# A helical minibinder against a probable chorismate pyruvate-lyase

The binder covered a stretch of β-sheet on a probable chorismate pyruvate-lyase from Cellvibrionaceae, along with neighbouring loop and helix residues. This surface presented a tryptophan, several leucines and exposed backbone groups, bordered largely by lysines and arginines.

Target sequence: MPTPTSPREPFWHPASHLAWQLPRALSPWLTDQGSLTARLISHSDDQFAVKLLRQGWARTHTSELRLLGVNAKHKMLVREVVLQGRGESWVFARSLIPYSSLNGKLKALRNLDNRPLGALLFQDPDMTREPIEIAAISAHNQYVDGDYLNNEDGQVWGRRSLFRLQGNPLLVSEVFLPAFVASL

Starting binder sequence: NEEEDGEEGDKKLFELLEEYAKEYGYTEDEYEFQAENIKLLKKNGLKNAVIKEQLKEDAEFLAEYKKEEQQ

Modelled complex:
């Protein structure tokens, strides 16, 4: 029998290692040190929405655990959403928050509803962010539901950042979908 | 299907959560998280069949987590 297929994860690289390979239109978005949420709201002319796809205690990918500094058995809030602009699916976002991080100001993350996580993070002056990693993600990779990729044979681009708030880590990954690229 | 995704179907989701909570010894916090998560997923348009699958996955994960914590 074939072994069960594990979810593939993108091959993440420091942004500095991919400088000349980044698509020109996406490069400012992939490398932006500011709030992606605030920038998307502006780009959408305030027609921004969050569509929740999944939230729970599901398992994570190996590189996510390594970056967060936790083991595979650590309880983890996994939240996946699509950020929508002008009625189109623009960004697939995956957030991982260790249970040990769900305290203090971050406790509210358990009940975000349809609010974007980025808005909460960038309101706090104590927030820190490690260098952004970037990945080219094949249209055949199952990291993003294929329905959002329009069955193209090319690739999409994603980024991820490790944030810390009062020393508590959380990981946010964002994949720019074809409809967003078309809006540029 | 209104029967599957309507009020009666929603009651079955919470009954399933109750069964998992009893079987695997959910804390009050774990139960409340999942109960609110059901409401949030329903508000966001997910079908009850999909929500059931996620409840099962979470229950299996928590069961494994609780075994390791007790060792």
């Amino acid at each position: 029998m074939p072994t069960p297929t594990s979810p593939r994860e993108p091959f993440w690289h420091p942004a500095s290692h991919l400088a000349w390979q980044l698509p020109r239109a996406l490069s400012p978005w992939l490398t932006d040190q500011g709030s992606l949420t605030a920038r998307l709201i502006s780009h959408s002319d305030d027609q921004f929405a969050v569509k929740l796809l999944r939230q729970g205690w599901a398992r994570t990918h190996t590189s996510e655990l390594r970056l967060l500094g936790v083991n595979a058995k650590h309880k983890m809030l996994v939240r996946e959403v699509v950020l929508q602009g002008r009625g189109e699916s623009w960004v697939f976002a995956r957030s991982l928050i260790p249970y040990s991080s769900l305290n203090g100001k971050l406790k509210a993350l358990r009940n975000l509803d349809n609010r974007p996580l980025g808005a909460l993070l960038f309101q706090d002056p104590d927030m820190t962010r490690e260098p952004i990693e970037i990945a080219a993600i094949s249209a055949h990779n199952q990291y993003v539901d294929g329905d959002y990729l329009n069955n193209e044979d090319g690739q999409v681009w994603g980024r991820r950042s490790l944030f810390r708030l009062q020393g508590n880590p959380l990981l946010v990954s964002e994949v720019f979908l074809p409809a967003f690229v078309a809006s540029l | 299907n209104e029967e599957e995704d309507g009020e009666e179907g929603d009651k079955k989701l919470f009954e399933l959560l109750e069964e998992y909570a009893k079987e695997y010894g959910y804390t009050e916090d774990e139960y409340e998280f999942q109960a609110e998560n059901i409401k949030l997923l329903k508000k966001n348009g997910l079908k009850n069949a999909v929500i059931k699958e996620q409840l099962k996955e979470d229950a299996e994960f928590l069961a494994e987590y609780k075994k390791e914590e007790q060792q």

The binder met the target through its second and third helices. All structures and binding outcomes here were computed predictions, with nothing measured experimentally. Each mutant was built from, and compared with, the best design so far, called the baseline.

## The central strand and the lysine loop

The first replacement was N37H in helix 2, where the asparagine had hydrogen-bonded to the backbone of target Q55. It was expected to weaken the complex and was dropped. The model could not place this mutant reliably, so I can only suspect that the ring was too bulky beside the strand.

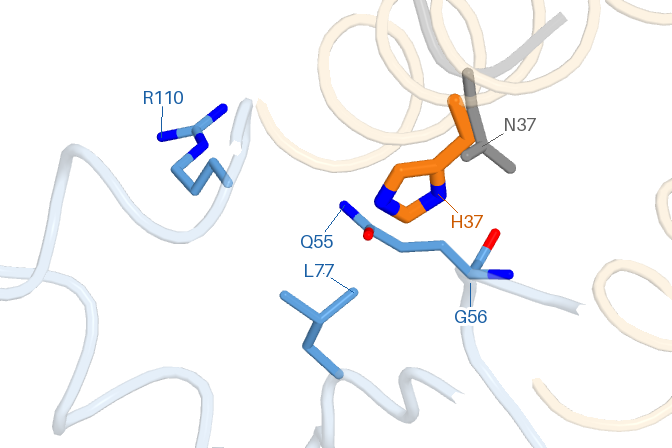
Binder N37H, with the old side chain gray, the new one orange, and target Q55, G56, L77 and R110 blue. Here and below, any dashes link polar atoms that lie close in one sampled model; the text follows the consensus of the predictions, so the two can differ.

The next mutant combined N37R, L46Y and Y65E. Binder N37 had bonded to target Q55, L46 had grazed target L52 and L53, and Y65 had rested against target K73 and K75. The predicted hold was looser, and the baseline stood. No dependable pose emerged. A long arginine may have crowded the strand, but any of the three could have been responsible.

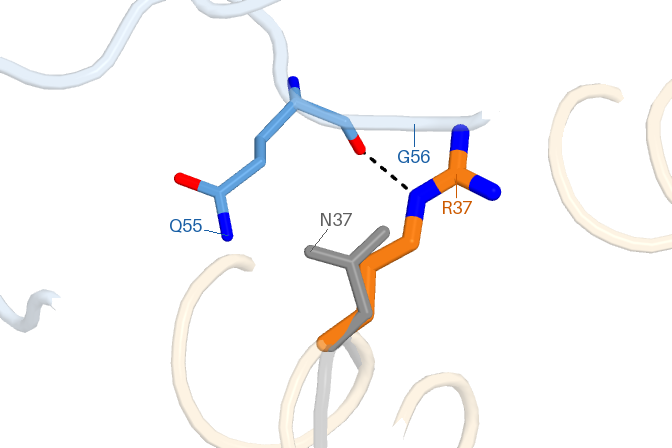
Binder N37R beside target Q55 and G56.

E68L and E69Q came together at the end of helix 3, where E68 had formed a salt bridge with target K73 and E69 had lacked a steady partner. The pair was expected to raise affinity and became the baseline. Binder L68 still lay against target K73, while Q69 hydrogen-bonded to that lysine's backbone. Leucine can cover a lysine's hydrocarbon stem, so packing and the new bond together plausibly outweighed the lost charge pair.

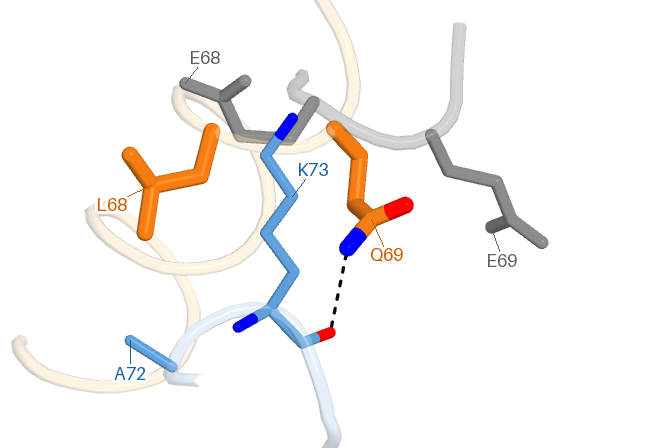
Binder E68L and E69Q with target A72 and K73.

E30Y replaced a helix 2 glutamate that had touched target W57 and paired with target K75. It was predicted to weaken the complex greatly and was discarded. The binder's placement became uncertain, leaving no contacts to interpret, although tyrosine could not have supplied the charge for that salt bridge.

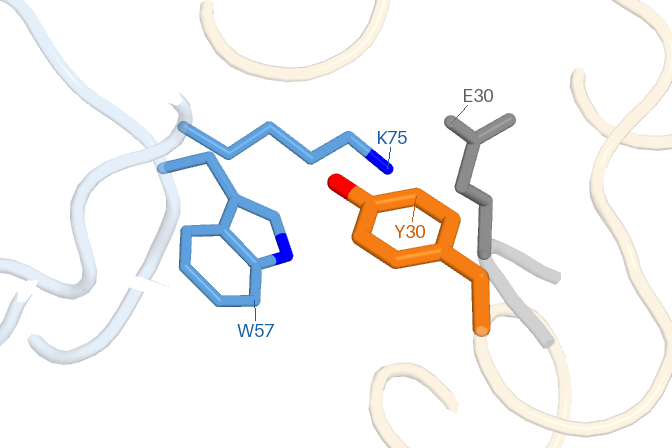
Binder E30Y near target W57 and K75.

N37T again replaced the asparagine bonded to the backbone of target Q55. The modelled hold was far tighter, and the threonine was carried forward. It both hydrogen-bonded to target Q55 and packed against it. Binder Y26, D29 and F33 gained contacts with target W57, R110 and Q55 respectively, while binder K43 let go of target D113. A compact hydroxyl side chain probably allowed helix 2 to settle more favorably on the strand.

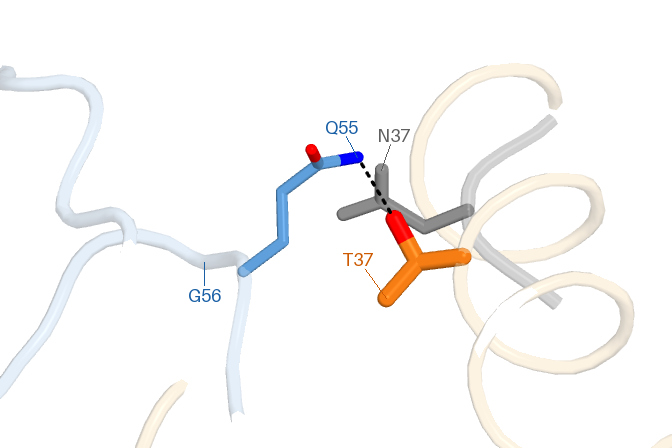
Binder N37T beside target Q55 and G56.

## Around the target's tryptophan

F33I changed a helix 2 residue whose ring had spanned target Q55, W57, L77 and R110. It was expected to lower affinity sharply, so the phenylalanine stayed. Isoleucine reached only W57 and R110 of that group, and binder Y26 and E30 also lost touch with the tryptophan. The patch seemed to need the breadth of an aromatic ring as well as hydrophobicity.

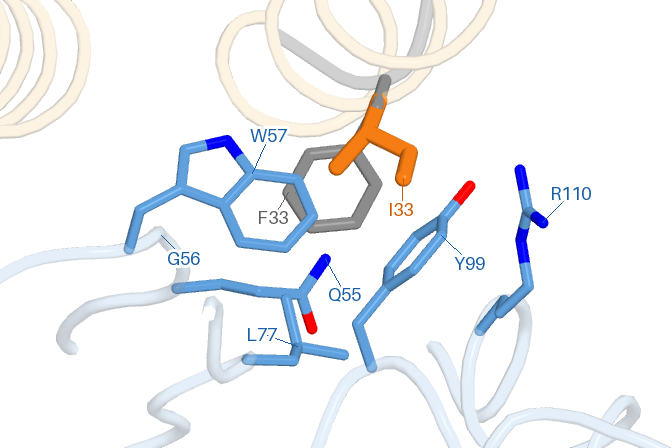
Binder F33I among target Q55, G56, W57, L77, Y99 and R110.

The same F33I was then paired with F61Y in helix 3, where F61 had lain against target W57, A58 and K75. The complex was predicted to be weaker than the baseline, and neither was kept. Binder I33 touched only target W57, while Y61 packed against target W57, A58 and R59 and bonded to the backbone of target H74 and M76. The setback was milder than with F33I alone, so those bonds may have offered partial compensation.

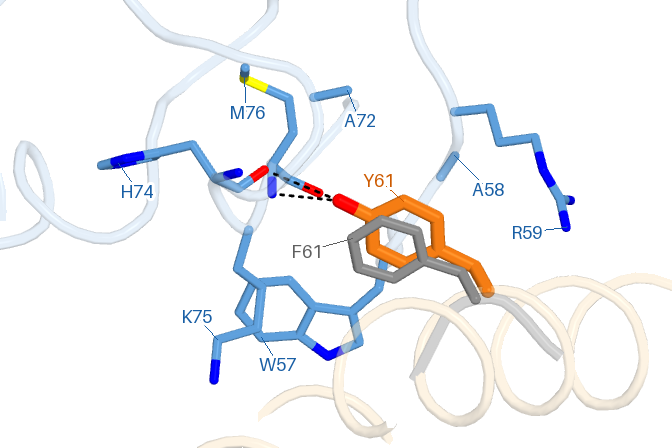
Binder F61Y with target W57, A58, R59, H74, K75 and M76.

Another mutant carried T37S, D58S and Y65V. Binder T37 had engaged target Q55, and Y65 had covered target K73 and K75. Binder D58 had paired with target R54, touched target G56 and W57, and bonded to the backbone of target W57 and A58. The computed hold was tighter, and all three entered the baseline.

Binder S37 preserved the threonine's contacts, S58 kept the packing and backbone bond at target W57, and V65 retained target K73. Binder L41 also reached target R54, and D29 bonded to target Y99. Smaller side chains may have let both helices seat better, though no single replacement could be credited.

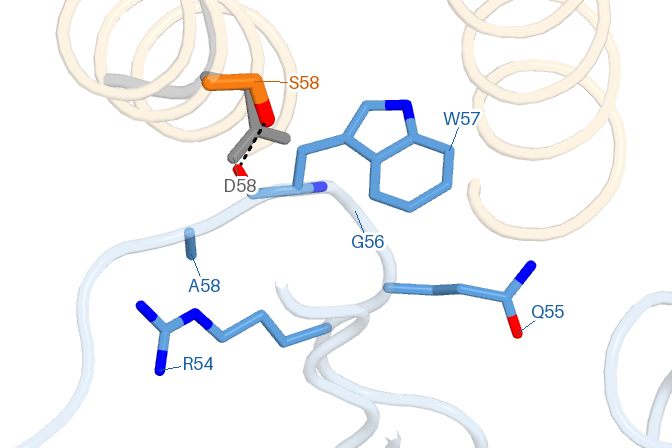
Binder D58S along target R54, Q55, G56, W57 and A58.

## The charged rim and the adjoining sheet

N44Y, E64A and Q69E were made together. Binder N44 had hydrogen-bonded to target N114 and the backbone of target L52, E64 had paired with target R59, and Q69 had bonded to the backbone of target K73. Predicted affinity fell steeply, and the mutant was set aside.

Binder Y44 found contacts with target K51, L52, D113 and N114 but lacked the backbone bond to that leucine. Neither A64 nor E69 of the binder had a lasting partner. Losing polar anchors on both helices probably cost more than the tyrosine returned.

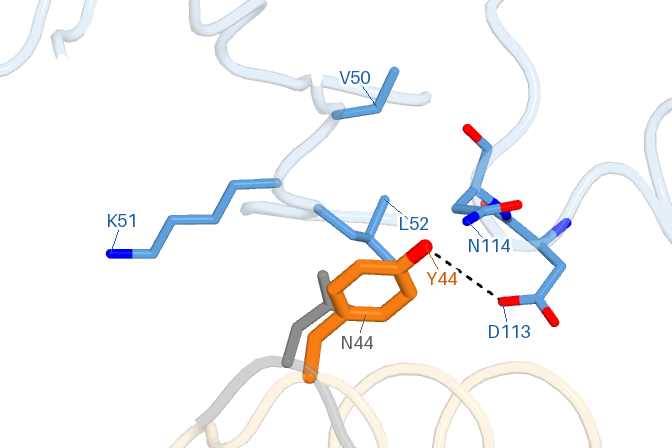
Binder N44Y among target V50, K51, L52, D113 and N114.

E57D, E64R and V65A all lay in helix 3. Binder E57 had paired with target R54 and touched target A58, E64 had paired with target R59, and V65 had met target K73. The complex was expected to be much weaker, so the baseline remained.

Binder D57 kept its salt bridge but not the alanine contact, A65 still met the lysine, and R64 engaged nothing steadily. Over on helix 2, F33 and S37 lost target Q55. Repulsion between the new arginine and target R59 was a plausible contributor, though it was not tested alone.

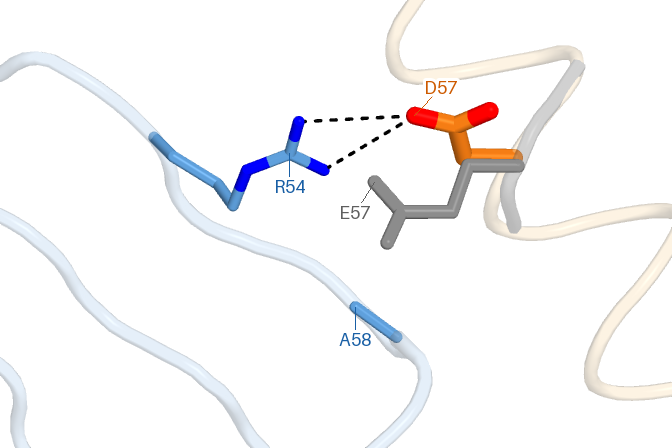
Binder E57D with target R54 and A58.

L40N, L41M and F61D changed three hydrophobic residues. Both leucines had touched target L52, with L40 also on target D113 and L41 on target R54. Binder F61 had covered target W57, A58, R59 and K75. The predicted hold was far looser, and none was retained.

Binder N40 and M41 only brushed the surface. D61 formed a salt bridge with target R59 but left target W57 and K75. A new charge pair apparently could not repay so much lost packing.

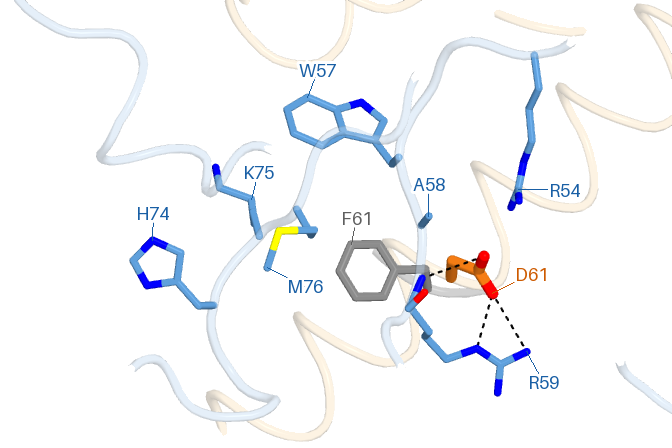
Binder F61D near target W57, A58, R59 and K75.

D29Q replaced a helix 2 aspartate that had hydrogen-bonded to target Y99 and held target R110 through a salt bridge and a backbone hydrogen bond. It was expected to lower affinity, and the aspartate stayed. Glutamine merely skimmed target Y99, and binder F33 and S37 lost contacts with the strand. The short carboxylate likely helped to position this whole stretch of helix.

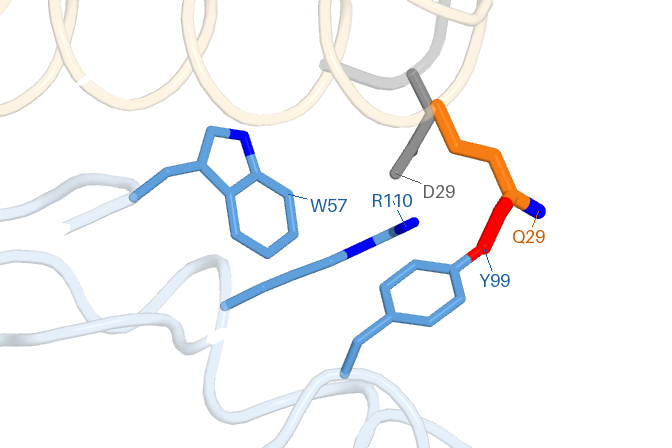
Binder D29Q with target W57, Y99 and R110.

## Along the strand's backbone

L40M and S58F altered a leucine lying against target L52 and D113 and a serine bonded to the backbone of target W57. Together they were predicted to weaken the complex severely and were dropped. Binder M40 kept the leucine's partners and added target N111. F58 touched target W57 without the hydrogen bond, and binder S37 lost its bond to target Q55. I suspect the bulky ring in place of a small hydroxyl, but the methionine could not be excluded.

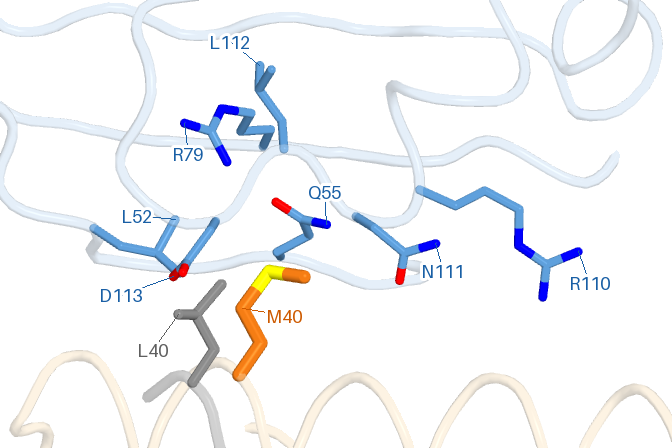
Binder L40M near target L52, Q55, N111 and D113.

L46Y, E57K and F61Y came as a set. Binder L46, in the loop between the helices, had touched target L53, E57 had paired with target R54, and F61 had covered the patch around target W57. The modelled hold was looser, leaving the baseline in place.

Binder Y46 shifted to target L52 and bonded to its backbone, while Y61 kept the ring's packing and bonded to the backbone of target M76. Binder K57 had no stable contact, and S37 lost target Q55. Placing a lysine near target R54 may have outweighed the added bonds.

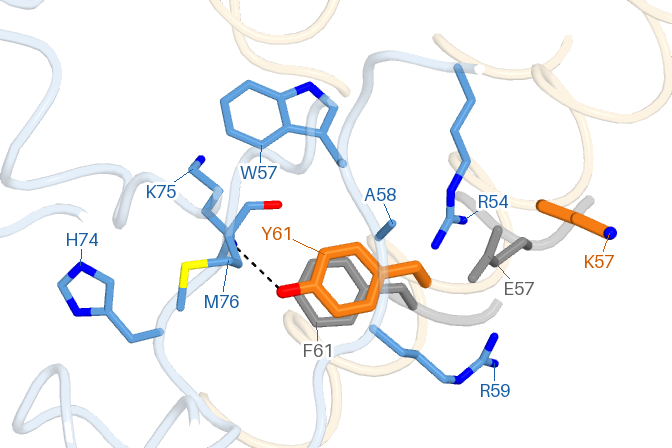
Binder F61Y and E57K with target R54, W57, A58, R59, K75 and M76.

F61Y alone added a hydroxyl to the ring that had rested on target W57, A58, R59 and K75. It was expected to leave affinity about the same, and the baseline kept its phenylalanine. Tyrosine bonded to the backbone of target H74 and M76 but gave up target K75, and some packing was lost elsewhere, so gains and losses seemed to cancel. This suggested that the preceding mutant had suffered from L46Y, E57K or both.

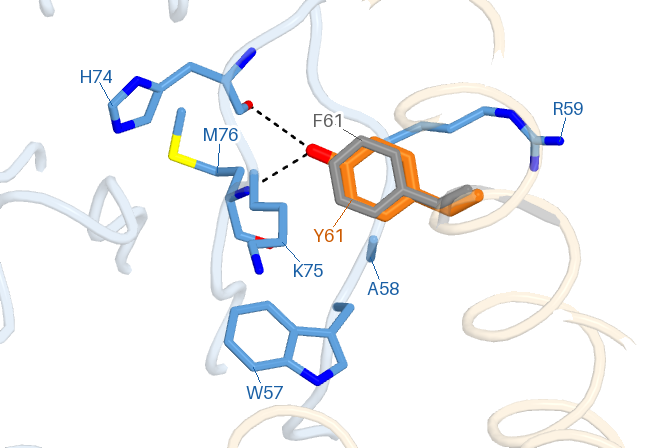
Binder F61Y beside target W57, A58, R59, H74, K75 and M76.

## The interface as a whole

The best design carried N37S, D58S, Y65V, E68L and E69Q relative to the start. Its predicted binding was far better, and its interface was modelled with confidence.

Final binder sequence: NEEEDGEEGDKKLFELLEEYAKEYGYTEDEYEFQAESIKLLKKNGLKNAVIKEQLKESAEFLAEVKKLQQQ

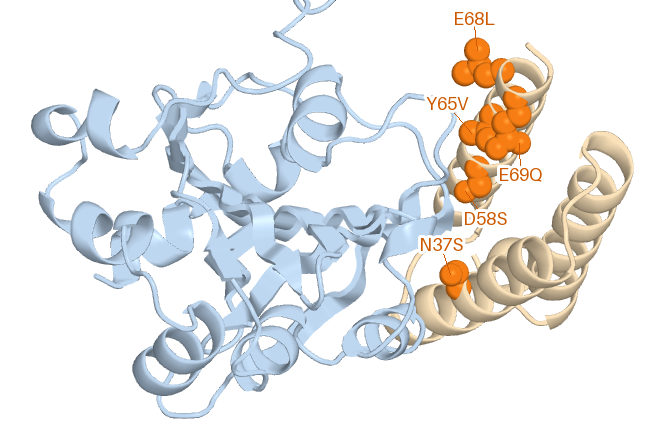
The whole final complex, with the target pale blue, the binder pale orange and side chains that differ from the start as orange spheres.

The predictions favored aromatic rings at binder positions 33 and 61 around target W57, with phenylalanine at 33 and either phenylalanine or tyrosine at 61. Beside the strand they favored small hydroxyl side chains, most clearly threonine or serine at binder 37. Acidic residues at binder 29 and 30 suited target R110 and K75.

Other preferences rested on combined replacements. These pointed to serine at binder 58, leucines at 40 and 41 over target L52, and glutamates at 57 and 64 facing target R54 and R59. Binder N44 and Q69 supplied amides for the target's backbone, while V65 and L68 offered aliphatic surface to target K73.

The predictions argued against bulk at binder 37 and probably 58, against removing either central ring, and against neutral or positive replacements for the acids that paired with the target's arginines. Extra hydrogen bonds did not reliably improve predicted binding when existing packing was lost along the way.